User: The target is a putative hydrolase from Pseudomonadota, and the binder is a 63-residue minibinder.

Target: MGVMSSMLWWPERFCEELANQGHYVIRYDQRDTGLSTHYPPGEPGYSFGDLSEDAIAVLDGYGIGAAHLVGMSMGGFVAQEAALRHPRRVLTLTLISTSPIGIDGLPSSTKAYKEHSAAAERIDWSDLGAIADFMHRDSAMLAGTRHPHDAEAASILIARDMGRATSFISATNHFVLSSGDEAATHHASNIEAPVLAIHGTADPLFPIEHAEAFTQALPNARLHRIAGGGHEIHDRDIDEMVRVIADHTASGPGG

Starting binder: MVYKITQRFEEGDDMATREIELYVAGITEEDLKKLVERIKNNFERLYKGVEIEVSVEKRRRRR

Here is the predicted structure of the unmutated complex.
């Protein structure tokens, strides 16, 4: 999942609907989120590359030789890295609201989002109330125009994630992660798995050009645009997303 | 009906991911029991211990 976000940010209905397509669906807390291993703030004991190896460790625990990986935002970078490091462990790759590893010259976040995110420098990151208020505003800024933003649902999810976490503040370690030595040499054009990109055309954090770059770097990559969608998995988009993911996994090597 | 199978690990195990959820649909109760046993056996070959919880209701806690 994305920066500072536990597995709770994968909607349960998204997971349930994918399971109804005949998949075993696995979600988990990344390090420094939810109930997984937490490190002192500013002192992560892991790199970005280690997050990608965690995905493989999960498969090893189940005794799964290869799987379909789905990643969003930062989790999209993690999923790409896993596919680059372990091409025989990844049947297909689905990348939601993310950017291709190793491709430069893509547009930055929108002006409005940059102005919003600049306020993060002024919050007290030791104050859970201030963090919750920022995350609430952030969810509204990341929302697209396709559907009304459900601010109440966002506030409930934020409160649940913060209340569940062993130490929610340690999730700030995601901002300071090193890429790891071998992550720096990887490029999205080297991904062997079939790629599906799913991206909102109104995503203010990763403008749509980031998703279009996958199809330019990988001729066999597919892009599914969510017209007016934001940097989000909106409840009203779940059925559409599940359909295109299920079509993708059925077309891949494991299909 | 969709089952949620939750795996939890103790702090100090080599598993950095301490909570994992598996969603499974279209499975009989008999095959579910076999799946749970297989999951436990596989994880315990690699880690000290795993706690497994199964739930069948997905709509509680939605609001």
């Amino acid at each position: 999942m994305g920066v500072m976000s536990s597995m709770l940010w994968w909607p349960e209905r998204f997971c349930e609907e994918l399971a109804n397509q005949g998949h075993y669906v696995i979600r988990y807390d990344q390090r420094d989120t939810g109930l997984s291993t937490h490190y002192p703030p500013g002192e992560p004991g892991y790199s970005f590359g280690d997050l990608s190896e965690d995905a493989i460790a999960v498969l090893d625990g189940y005794g799964i030789g290869a799987a379909h990986l789905v990643g969003m935002s930062m989790g999209g970078f993690v999923a790409q890295e896993a596919a680059l490091r372990h091409p025989r462990r990844v049947l297909t790759l689905t990348l939601i609201s993310t950017s291709p590893i190793g491709i430069d010259g893509l547009p930055s976040s929108t002006k409005a989002y940059k102005e919003h995110s600049a306020a993060a420098e002024r919050i007290d990151w030791s104050d859970l109330g201030a963090i919750a208020d920022f995350m609430h505003r952030d969810s509204a800024m990341l929302a697209g125009t396709r559907h009304p933003h459900d601010a109440e649902a966002a506030s409930i999810l934020i409160a649940r994630d913060m209340g569940r976490a062993t130490s929610f503040i340690s999730a700030t370690n995601h901002f300071v992660l090193s890429s790891g030595d071998e992550a720096a040499t990887h490029h999205a054009s080297n991904i062997e798995a079939p790629v599906l990109a799913i991206h909102g055309t109104a995503d203010p954090l990763f403008p749509i050009e980031h998703a279009e770059a996958f199809t330019q770097a990988l001729p066999n990559a597919r892009l599914h645009r969510i017209a007016g969608g934001g940097h989000e998995i909106h409840d009203r988009d779940i059925d559409e997303m599940v359909r295109v993911i299920a079509d993708h996994t059925a077309s891949g090597p494991g299909g | 009906m969709v089952y949620k199978i939750t795996q939890r690990f103790e702090e100090g195990d080599d598993m950095a991911t301490r909570e994992i959820e598996l969603y499974v649909a279209g499975i009989t109760e008999e095959d579910l029991k076999k799946l749970v046993e297989r999951i436990k056996n596989n994880f315990e070959r690699l880690y000290k211990g795993v706690e497994i919880e199964v739930s069948v209701e997905k709509r509680r806690r939605r609001r």

Where do they meet?

Advisor: The binder's second strand pairs with the target's backbone at V25, R27 and D29. Target Y24, Y28, V58 and Y62 form a largely hydrophobic patch, while E12, E16 and R27 supply charges. All structures and binding effects here are computed predictions, not measurements.

User: The first step is T17→S in a binder loop, with E19→I and Y23→F on the second strand. T17 touches target Y28 and V58, E19 salt-bridges target R164, and Y23 lies against target C15 and E16 and hydrogen-bonds to R27. Gain or loss?

Advisor: Seemingly a wash in the predictions, so the starting design remains the current lead. S17 hydrogen-bonds to the target's D29 backbone, I19 loses the salt bridge, and F23 keeps the ring's packing. The tyrosine hydroxyl looks dispensable, unless the other mutations compensate.

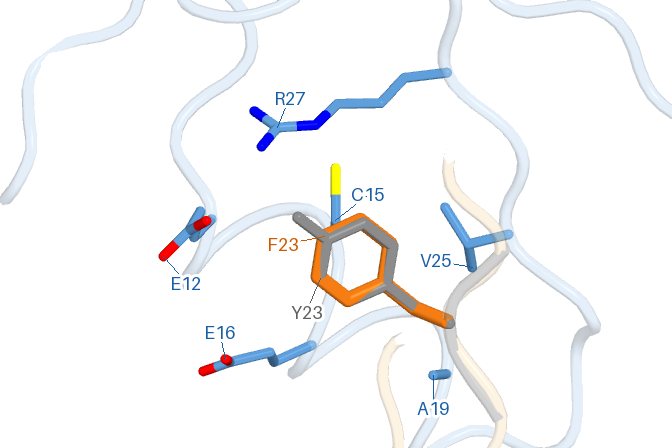
Y23→F near target C15, E16 and R27, with the old side chain gray, the new one orange and target residues blue. Only one of the repeated predictions is pictured each time, with dashes for its possible hydrogen bonds; the discussion ignores those that don't recur across predictions.

User: Next come A16→H and I20→T. Loop residue A16 touches target R31 and pairs with T37's backbone; I20 rests on target Y28, V58 and Y62. Is this variant worse at binding than the current lead?

Advisor: Yes, it is predicted to be worse. H16 only grazes target T37 and Y39, while T20 leaves target V58 and hydrogen-bonds to Y62. Histidine's bulk may displace the loop, but either mutation could be responsible.

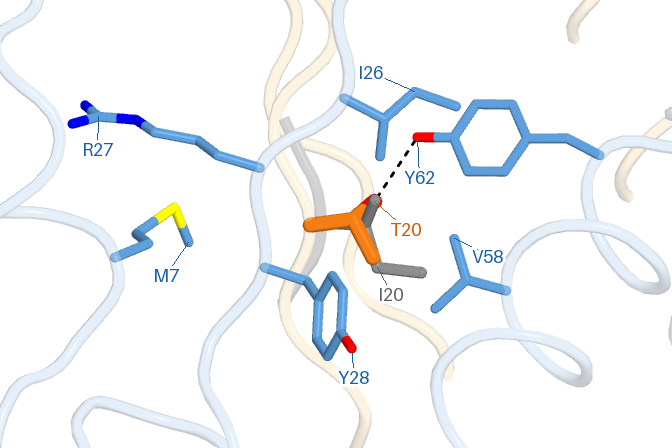
I20→T beside target Y28, V58 and Y62.

User: Consider K4→G, E21→M and V24→F. K4, on the first strand, salt-bridges target E12, E21 salt-bridges target R27, and V24 touches target Y24. Is the result a worse binder?

Advisor: Yes, it is expected to bind far worse. Both salt bridges vanish, although M21 and F24 keep their predecessors' packing. Lost charge pairing probably matters, and flexible glycine may also weaken the strand.

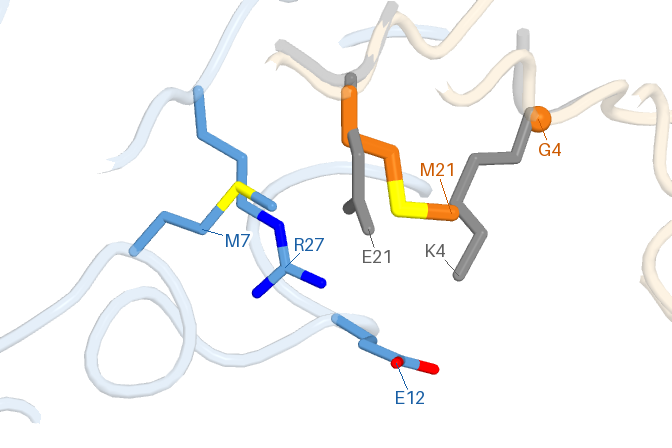
E21→M and K4→G with target M7, E12 and R27.

User: Y23→L replaces the ring against target C15, E16 and R27. With it come L35→A and L46→K, at helix positions touching target Y24 and D60 respectively. Does this bind less or more avidly?

Advisor: Much less avidly, as modelled. L23 loses target R27, A35 has no steady contact, and K46 only brushes target D60. Reduced packing from both strand and helix is the likely cost.

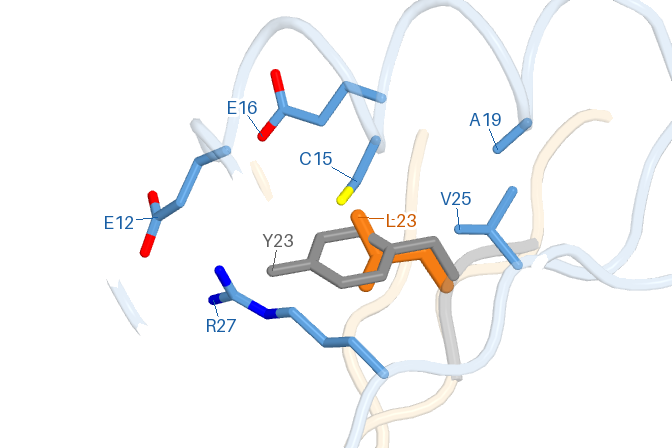
Y23→L among target C15, E16 and R27.

User: What about E19→R with I20→T? E19 touches target M7 and L35 besides bridging to R164, and I20 sits on the hydrophobic patch. A gain or a loss?

Advisor: Seemingly neither; predicted binding is similar, and the current lead stays. R19 loses the bridge but keeps its backbone pairing with target D29 and adds a hydrogen bond with S36. T20 keeps its packing and hydrogen-bonds to target Y62. These exchanges may cancel.

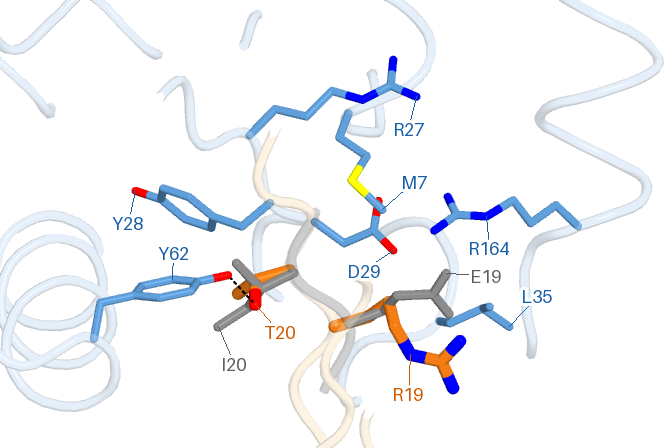
E19→R and I20→T with target D29, Y62 and R164.

User: Now E21→K, Y23→A and L46→Y. E21 and Y23 both engage target R27, and L46 touches target D60. Is binding worse than the current lead's?

Advisor: Yes, far worse by prediction. K21 puts a positive charge beside target R27, A23 retains only backbone pairing with target V25, and Y46 hardly reaches its partner. Repulsion and the missing ring plausibly add up.

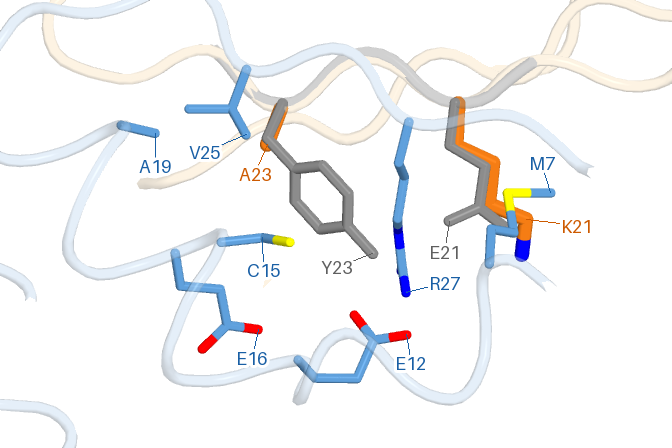
Y23→A and E21→K near target C15, E16 and R27.

User: Take A16→S and Y23→Q. A16 pairs with target T37, and Y23 covers target C15, E16 and R27. Do these make a worse binder?

Advisor: Yes, computed binding is far worse. No reliable bound arrangement emerges, so contacts cannot explain it, though it fits the other losses involving removal of this aromatic ring.

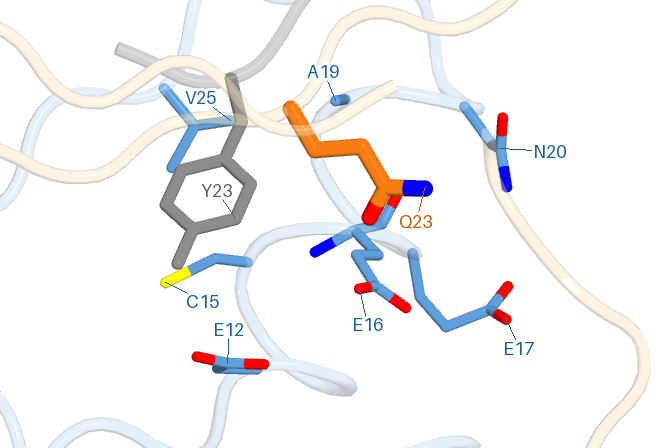
Y23→Q, laid onto the earlier design's pose, near target C15, E16 and V25.

User: This step combines R18→A and N42→H. Loop residue R18 packs and hydrogen-bonds with target S36; helix residue N42 skims target G61, Y62 and G63. Less or more avid?

Advisor: Less avid, the prediction says. H42 settles against those three residues, but A18 makes only glancing contact, and binder E19 loses its pairing with target D29. A loosened loop may outweigh the added helix packing.

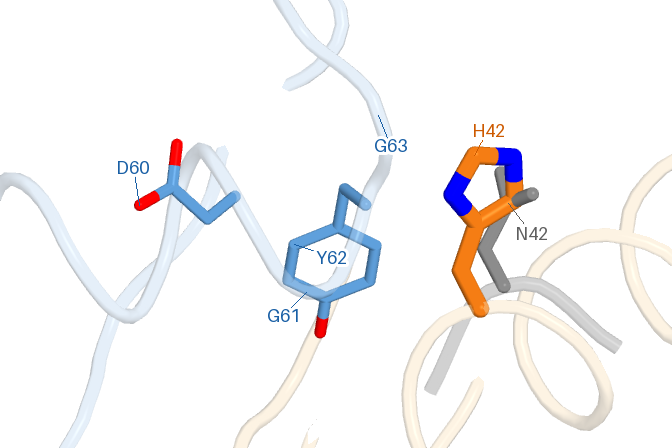
N42→H beside target G61, Y62 and G63.

User: Next are T17→V, I20→T and E21→N. T17 and I20 both touch target Y28 and V58, and E21 salt-bridges target R27. Gain or loss?

Advisor: A predicted gain, and all three carry forward into the current lead. V17 keeps its contacts and adds target D54, T20 hydrogen-bonds to target Y62, and N21 hydrogen-bonds to target R27. Valine may suit the hydrophobic patch better than threonine. T20 brings no gain in its earlier combinations, which hints at V17 or N21 without isolating either.

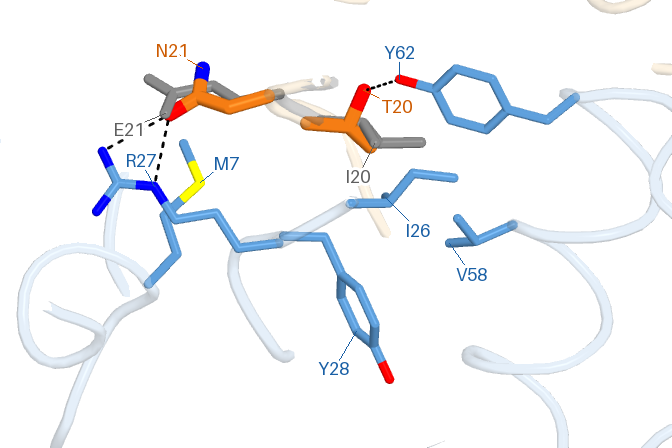
E21→N and I20→T with target R27, Y28 and Y62.

User: On that design come K4→N and R8→F, both in the first strand. K4 bridges to target E12, and R8 grazes target L35. Is this variant worse at binding?

Advisor: Yes, worse as modelled. Neither new residue holds a contact, and binder Y23 loses a hydrogen bond to target E12. Neutral, shorter asparagine probably cannot replace lysine's charge pairing, though F8 may contribute.

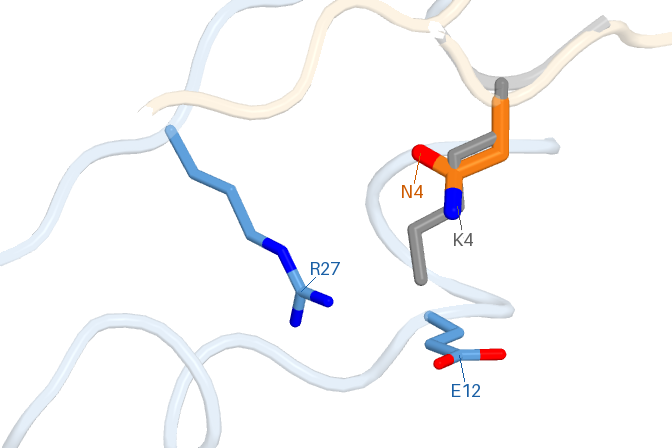
K4→N near target E12 and R27.

User: How about V17→I and V24→I? V17 touches target Y28, D54 and V58, and V24 touches target Y24. Is this a worse binder?

Advisor: No, it is expected to bind about the same, so both valines stay. The isoleucines preserve those contacts, and I17 also reaches target Q30. There appears to be room for an extra carbon, but little reward.

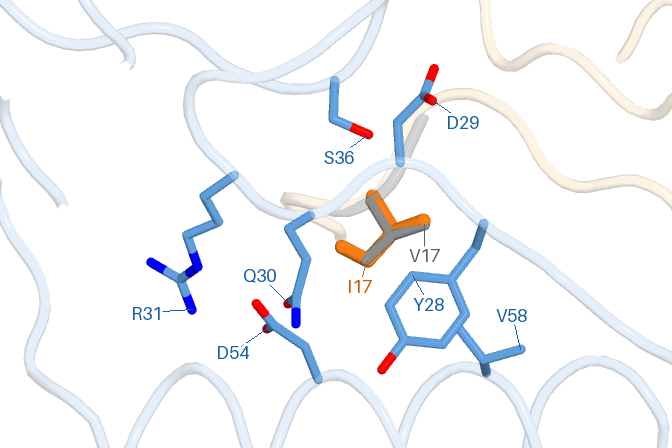
V17→I among target Y28, Q30, D54 and V58.

User: Now A25→I, L35→V and Y47→F. Strand residue A25 meets target A19 and N20, L35 meets target Y24, and loop residue Y47 hydrogen-bonds to the target's A57 backbone. Does this bind less or more avidly?

Advisor: Less avidly, by prediction. I25 keeps the same partners, V35 scarcely reaches target Y24, and F47 touches target A57 without the hydrogen bond. The shorter helix side chain or the missing hydroxyl could each explain it.

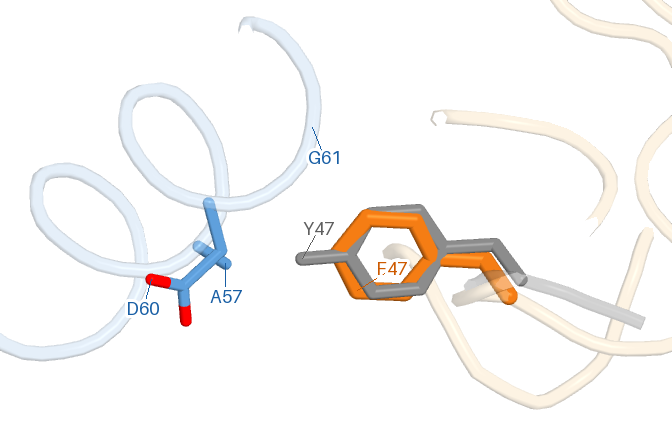
Y47→F beside target A57, D60 and G61.

User: Consider Y23→E with Y47→T. In the current lead, Y23 hydrogen-bonds to target E12 and R27, and Y47 holds target A57. A gain or a loss?

Advisor: A large predicted loss, with no dependable placement from which to read contacts. Two rings disappear, and glutamate near target E12 and E16 would plausibly be repelled.

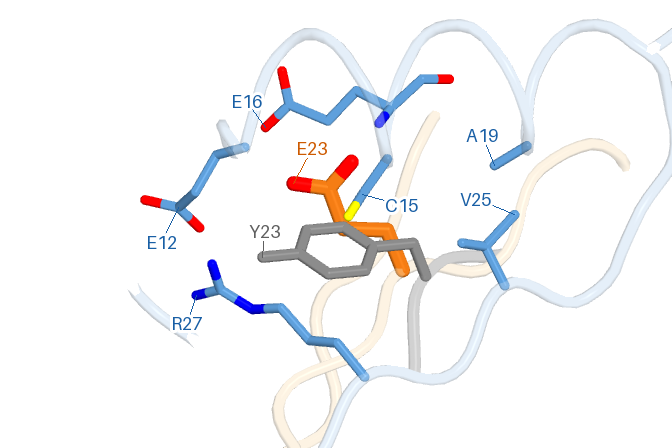
Y23→E, laid onto the earlier design's pose, near target E12, E16 and R27.

User: Here K4→N comes with R63→D. K4 pairs with target E12, while R63, at the binder's tail, brushes target R13. Is this worse than the current lead?

Advisor: Yes, computed binding is worse. Neither replacement makes a lasting contact, and binder Y23 again loses its bond to target E12. Two losses sharing K4→N suggest that the lysine matters, although it never changes alone.

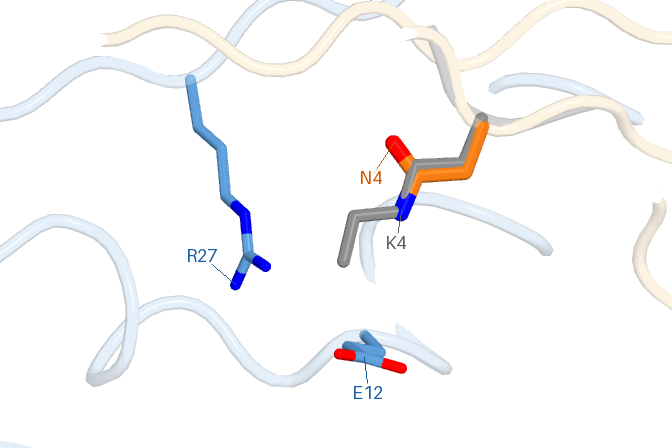
K4→N with target E12 and R27.

User: Take Q7→L and E19→R. Q7, on the first strand, hydrogen-bonds to target Y62. E19 bridges to target R164 but sits near the target's negatively charged D29. Is the result a worse binder?

Advisor: No, it is predicted to bind better, and both mutations join the current lead. L7 lies against target Y62, while R19 rests on target D29 and L35 and keeps the backbone pairing. Hydrophobic contact and relief of repulsion may outweigh the lost bridge. E19→R also appears in an earlier tie, so it cannot take the credit alone.

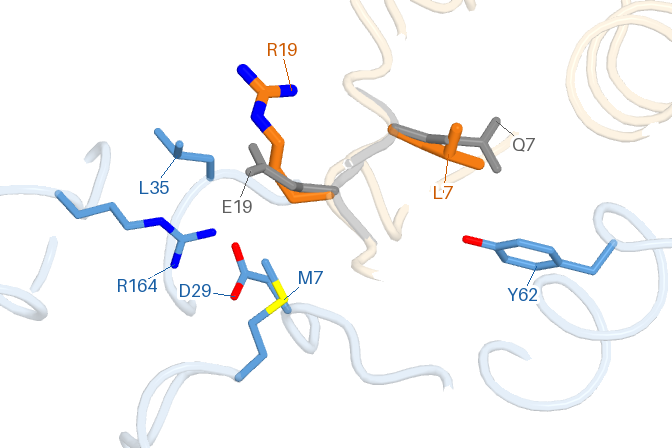
E19→R and Q7→L with target D29, L35, Y62 and R164.

User: Which design is best overall?

Advisor: The one carrying Q7→L, T17→V, E19→R, I20→T and E21→N. Its predicted binding is far better than the starting design's, and its interface is modelled with confidence.

Final binder: MVYKITLRFEEGDDMAVRRTNLYVAGITEEDLKKLVERIKNNFERLYKGVEIEVSVEKRRRRR

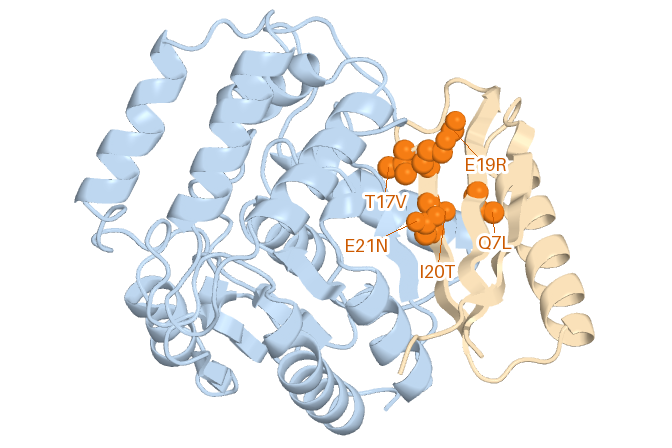
The final complex, with the target pale blue, the binder pale orange and side chains that differ from the start as orange spheres.

User: What does this target want from a binder?

Advisor: The predictions favor a strand whose positions 19, 21 and 23 pair with the target's backbone at D29, R27 and V25. Binder position 23 appears to need an aromatic ring: phenylalanine is tolerated, while every nonaromatic replacement belongs to a far worse variant. Nearby, they favor lysine at 4 for target E12, and a hydrogen-bond acceptor at 21 for target R27. Position 19 is more permissive, accepting glutamate, isoleucine or arginine.

Over the hydrophobic patch, the favored binder residues are nonpolar L7, V17 and L35, with T20 offering a hydroxyl to target Y62. In the loops, the predictions support keeping small A16, R18 against target S36, and Y47 bonded to target A57.

They argue against removing the ring at 23 or the charge at 4, placing lysine at 21, and shortening 18 or 35. Since every step combines mutations, each of these preferences remains an inference.